The target is a bacterial toxin of the BrnT family, and the binder is a nanobody.

Target sequence: MKFIWDESKRISNIDKHGLDFALAHLVFEGDTFTFEDNRIAYNECRFITLGLLAGTPVVVVHTETEDEIRVISLRKAVKNEQKLYFTNV

Starting nanobody: EVQLVESGGGLVQAGGSLRLSCAASGFTFDVSFMDWYRQAPGKQRVVVASIEPDGDADYSNSVKGRFTISRDNAKNTVYLQMNSLKPEDTAVYYCAALQFTAGAGTQQYWGQGTQVTVSS

Backbone model:
């Protein structure tokens, strides 16, 4: 599985959230809980994945193909998202 | 029952400002992803702004720098501050919510829309 991203989005994500897309692969190495994002505004199917990064609950927004994951956003989970993660993994 | 109720639309001159509100009820607001869409007559509905539960926001290129989405979790309300309005911003504006539940998966809800008209 190859992880890809838009470099300008990676930089802005670090500025906004303090988290680097380059670390996103570590989230997918642990237990995850994934939702499909079917909003009609997107020309693509997006996914929202709850997981852990170095023990911290995080939210990854991404697309995927058979062999690639494109990272769109990576941030810390809010309290109720953390609860959702821990009640389902 | 899920409800999304938009308000704050109206007629404004180019260069002016409006603030839209969307009052939400009937679902768990603080884990929902919230959006503003707009639809001009005869056109497809398109997203203009999105906001995640933590307040992280994203914008279409046509509104970036002019519009600001925000949320108030205590009031279950999402806002769209629209500055430097242009005639091409004329549309019906819709609030939308994406809700996640472990047993039900994802569900999307829509408001009824509020008209924004920008005159030159």

The site spans a strand surface bearing Phe35 and Ile48, a loop around Arg39, a basic patch including Lys16 and Arg75, and a helix carrying Asn80 and Glu81. The nanobody lays CDR3 over the strands and loop, reaches from loop to helix with CDR1, and meets the basic patch with CDR2. Numbering is sequential along each chain, with no antibody scheme. All structures and effects on binding are computed, not measured.

The first variant changes alanine 104 to glycine in CDR3, and it should bind more avidly than the starting nanobody. The alanine has no stable contact, whereas the glycine forms a main-chain hydrogen bond with the backbone of target Glu36. Glycine's flexibility probably lets the loop settle against the strand. This becomes the working design.

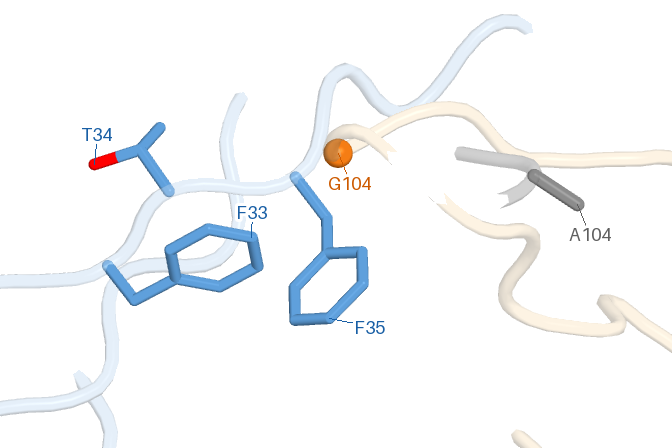
Alanine 104 (gray) to glycine (orange) near target Phe33, Thr34 and Phe35 (blue), with the old binder laid onto the new pose. Only one of the repeated predictions is pictured each time, with dashes for its possible hydrogen bonds; the text counts only contacts that most of the models share.

With phenylalanine 100 to tryptophan, predicted binding deteriorates sharply. This CDR3 phenylalanine sits against target Phe35, Ile48 and Leu84, a hydrophobic cluster that may lack room for an indole. The variant has no reliable pose, and the phenylalanine stays.

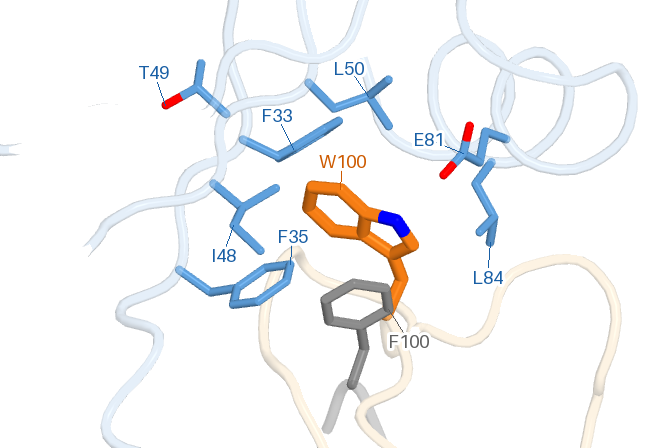
Phenylalanine 100 to tryptophan, with target Phe35, Ile48 and Leu84 among its neighbours.

Swapping threonine 101 to leucine in CDR3 would probably improve binding. Either side chain only grazes target Phe35, so the contacts do not explain the gain. Leu101 joins Gly104 in the working design.

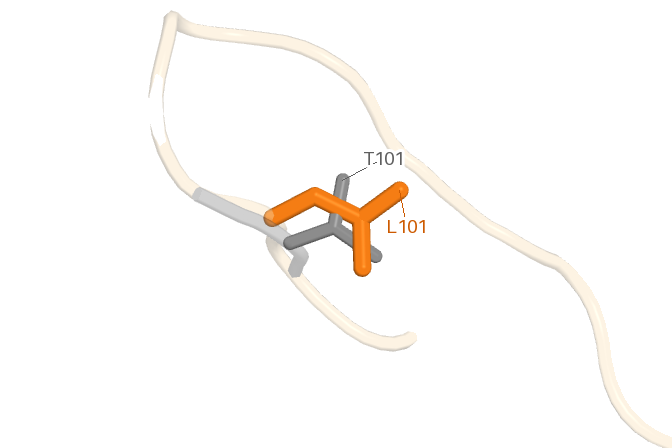
Threonine 101 to leucine, with no target residue near enough to draw.

A variant combining phenylalanine 33 to tryptophan with leucine 101 to isoleucine is expected to bind less tightly than the working design. In CDR1, the tryptophan keeps the phenylalanine's packing against target Arg39 and Ile48 and adds Val61. The isoleucine, like the leucine, just brushes target Phe35. This comparison cannot apportion the loss, and neither swap is kept.

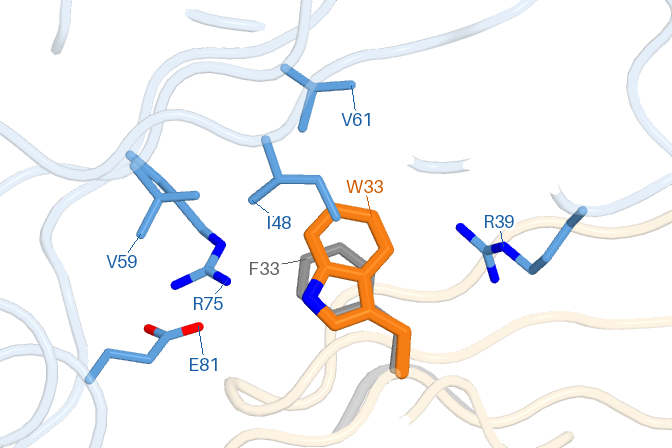
Binder phenylalanine 33 to tryptophan in the double variant, near target Arg39, Ile48 and Val61.

On its own, phenylalanine 33 to tryptophan is also predicted to impair binding. Here the indole touches target Ile48 and Val61 but gives up Arg39. Since the paired variant keeps Arg39 and still falls behind, an awkward fit of the larger ring is a likelier cause than that lost contact. The binder keeps Phe33.

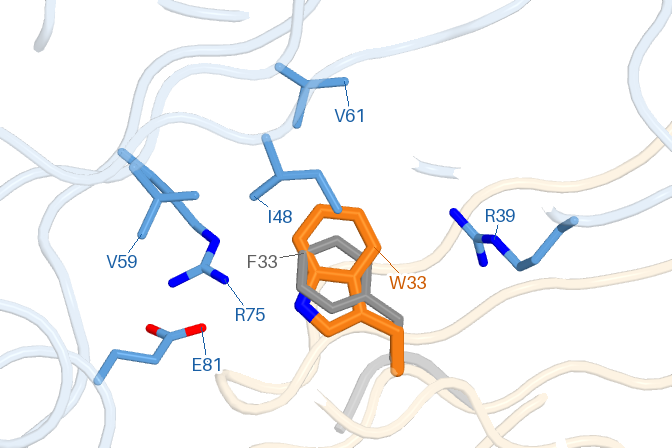
Binder phenylalanine 33 to tryptophan alone, near target Arg39, Ile48 and Val61.

The leucine 98 to isoleucine variant should bind far less avidly than the working design. Both isomers pack from CDR3 against target Arg39, so the contacts offer no explanation. Branching closer to the backbone may fit poorly here, and the leucine stays.

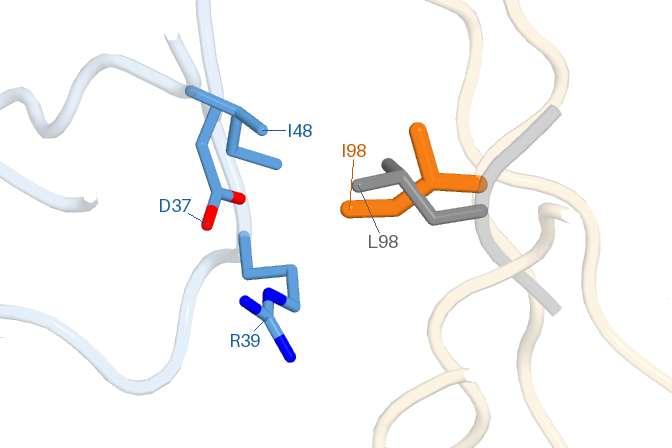
Leucine 98 to isoleucine beside target Asp37, Arg39 and Ile48.

With phenylalanine 100 to methionine, modelled binding deteriorates. Methionine reaches the same target residues, Phe35, Ile48 and Leu84, and the backbone of binder Gly103 gains a hydrogen bond to target Asn88. However, binder Asp30 and Val31 lose their contacts with target Asn80 and Glu81, respectively. The rigid phenyl ring may help seat the whole nanobody, and it is retained.

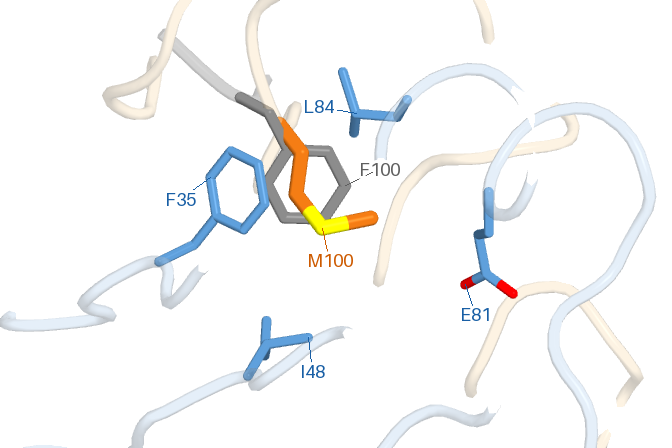
Phenylalanine 100 to methionine among target Phe35, Ile48, Glu81 and Leu84.

Changing glycine 104 to tryptophan would be expected to compromise binding. The indole lies against target Phe33 and Phe35, but the backbone hydrogen bond to target Glu36 disappears. Alanine lacks that bond too, which suggests that main-chain pairing is worth more here than side-chain packing. Gly104 stays.

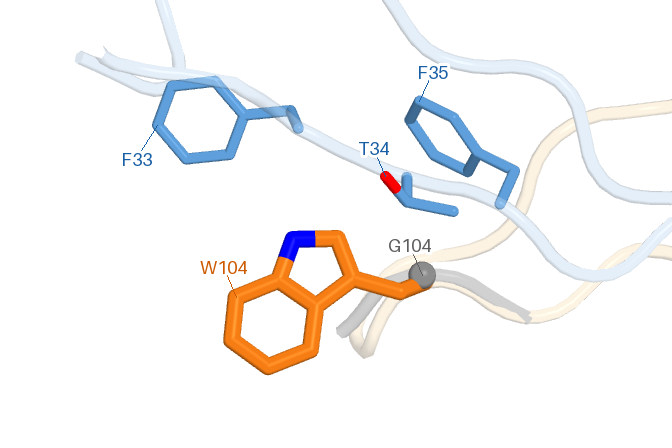
Glycine 104 to tryptophan beside target Phe33, Thr34 and Phe35.

The threonine 106 to serine variant is predicted to bind about as tightly as the working design. At this CDR3 position, serine preserves the hydrogen bond to the backbone of target Glu36 while losing the packing against Phe35, so the methyl group seems dispensable. The working design keeps threonine.

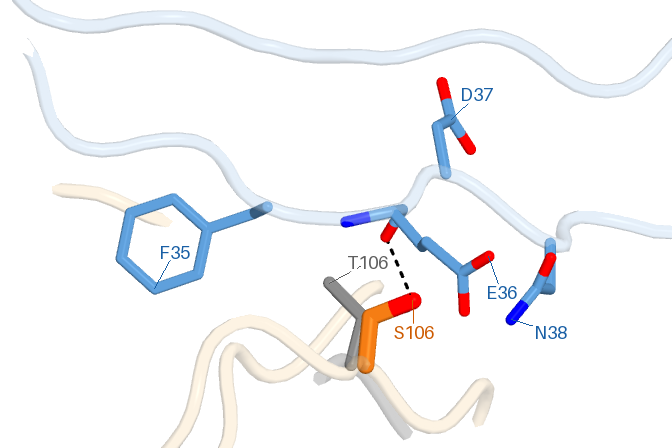
Threonine 106 to serine along target Phe35, Glu36, Asp37 and Asn38.

Threonine 106 to valine severely impairs computed binding and is not kept. Valine has nearly the shape of threonine but no hydroxyl to offer target Glu36, and no convincing pose emerges. Taken with the serine result, this points to the hydroxyl as the important feature.

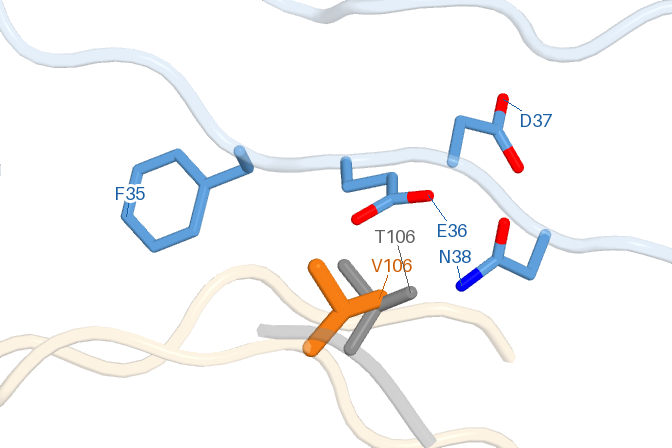
Threonine 106 to valine, laid onto the earlier design's pose near target Phe35 and Glu36.

The valine 31 to tyrosine variant should bind much less avidly, by prediction, than the working design. The CDR1 valine rests on target Asn80 and Glu81, where a long aromatic side chain may crowd the helix. The variant cannot be placed with confidence and is set aside.

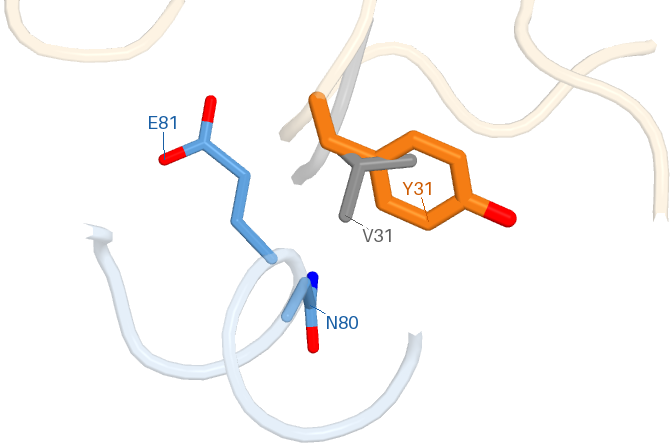
Valine 31 to tyrosine next to target Asn80 and Glu81.

With valine 31 to isoleucine and glycine 105 to arginine together, predicted binding improves. Isoleucine keeps the valine's contacts with target Asn80 and Glu81, perhaps filling the space a little better. In CDR3 the arginine, like the glycine, only skims target Phe35. The contacts do not account for the gain, and neither swap can be credited separately. Both enter the working design.

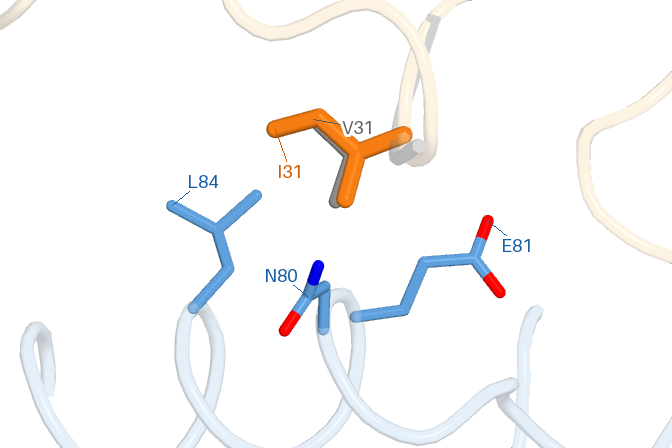
Valine 31 to isoleucine beside target Asn80, Glu81 and Leu84.

Swapping proline 53 to tryptophan would be expected to compromise binding badly. The compact CDR2 proline lies against target Glu81, while the tryptophan variant finds no dependable pose. Added bulk or a less constrained loop could be responsible. The proline stays.

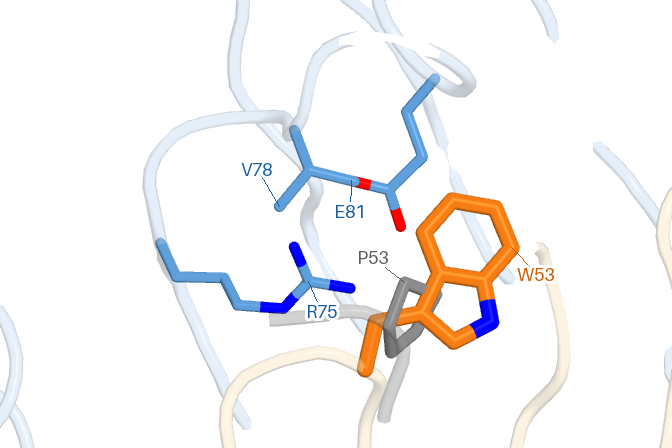
Proline 53 to tryptophan near target Arg75, Val78 and Glu81.

A variant pairing proline 53 to asparagine with glutamine 108 to tryptophan is modelled as binding far less tightly than the working design. The asparagine replaces the proline's packing with hydrogen bonds to target Arg75 and Glu81. The CDR3 tryptophan keeps the glutamine's contact with target Arg39 and adds packing and a hydrogen bond to Asn38. Elsewhere, though, binder Glu52 loses its salt bridge to target Arg75, and framework Tyr37 lets go of target Ala41. The local gains may come at the expense of the overall fit, but the share of each swap is unknown. Both are dropped.

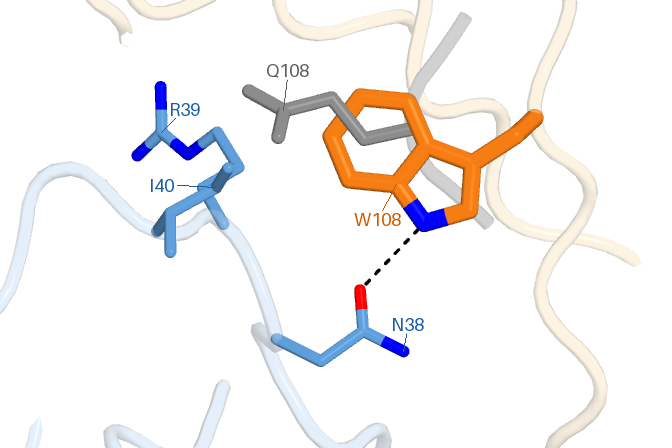
Glutamine 108 to tryptophan beside target Asn38, Arg39 and Ile40.

Aspartate 54 to glutamate in CDR2 impairs predicted binding. Both acids pack against target Arg75 and form a salt bridge with it, so the contacts leave the loss unexplained. The longer chain may be costlier to hold in place. Asp54 is retained.

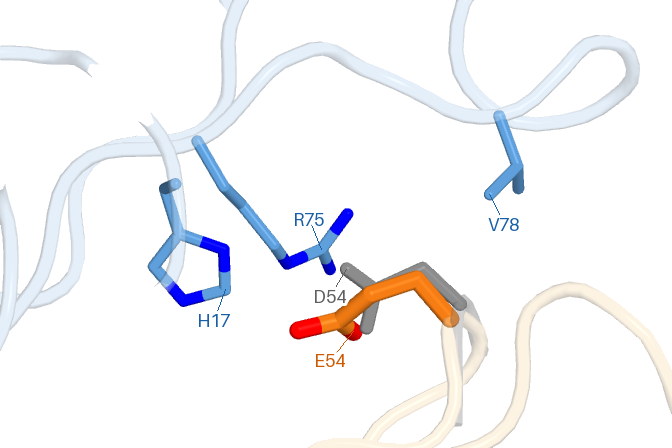
Aspartate 54 to glutamate near target His17, Arg75 and Val78.

The aspartate 35 to leucine variant is expected to bind far less avidly than the working design. This CDR1 aspartate forms a salt bridge with target Arg39, and leucine would presumably leave that enclosed charge without its partner. No trustworthy pose results, and the aspartate stays.

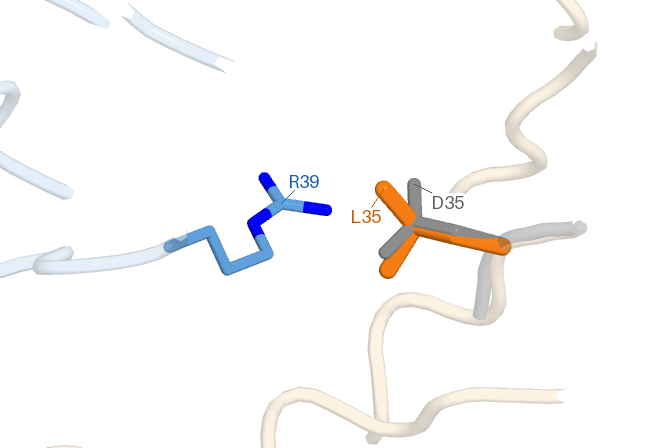
Aspartate 35 to leucine, laid onto the earlier design's pose beside target Arg39.

With phenylalanine 33 to valine and aspartate 54 to tryptophan, computed binding deteriorates steeply. The swaps remove both the ring that rests on target Arg39 and Ile48 and the acid that pairs with target Arg75. The variant has no credible pose, and either change could be the cause. Neither is kept.

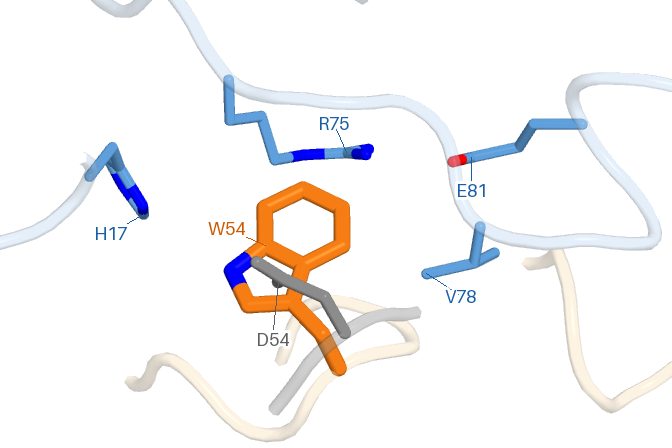
Aspartate 54 to tryptophan near target His17, Arg75, Val78 and Glu81.

The best design overall carries valine 31 to isoleucine, threonine 101 to leucine, alanine 104 to glycine and glycine 105 to arginine. It is predicted to bind far better than the starting nanobody, with moderate confidence in the modelled interface.

Final nanobody: EVQLVESGGGLVQAGGSLRLSCAASGFTFDISFMDWYRQAPGKQRVVVASIEPDGDADYSNSVKGRFTISRDNAKNTVYLQMNSLKPEDTAVYYCAALQFLAGGRTQQYWGQGTQVTVSS

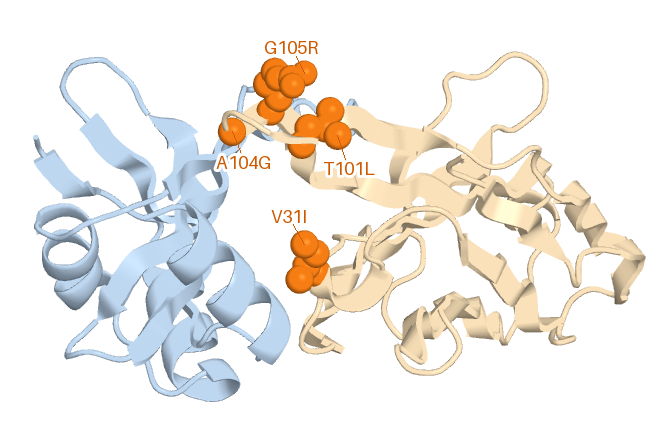
The final complex, with the target pale blue, the binder pale orange and the side chains that differ from the start as orange spheres.

Against this target, the predictions favor a binder that meets the arginines with acids: Asp35 for target Arg39, and Glu52 and Asp54 for target Arg75, with the shorter acid preferred at 54. They favor closely fitted hydrophobic side chains, with binder Phe33 and Leu98 around target Arg39 and binder Phe100 against target Phe35 and Ile48. The backbone of target Glu36 is best served by glycine at binder position 104 and a small hydroxyl side chain at 106. Against the helix, the preference is for an aliphatic residue at 31 and probably proline at 53.

Leu101 is favored for unclear reasons, and Ile31 and Arg105 are supported only as a pair. Binder Asp56 and framework Tyr37, Val47 and Trp110 also touch the target, though their importance is untested. The predictions argue against larger aromatics at 31, 33, 53, 100 and 104, and against losing the charge at 35 or the hydroxyl at 106. Even conservative swaps at 54 and 98 lower predicted binding, so matching the shape of each side chain appears to matter as well as matching its chemistry.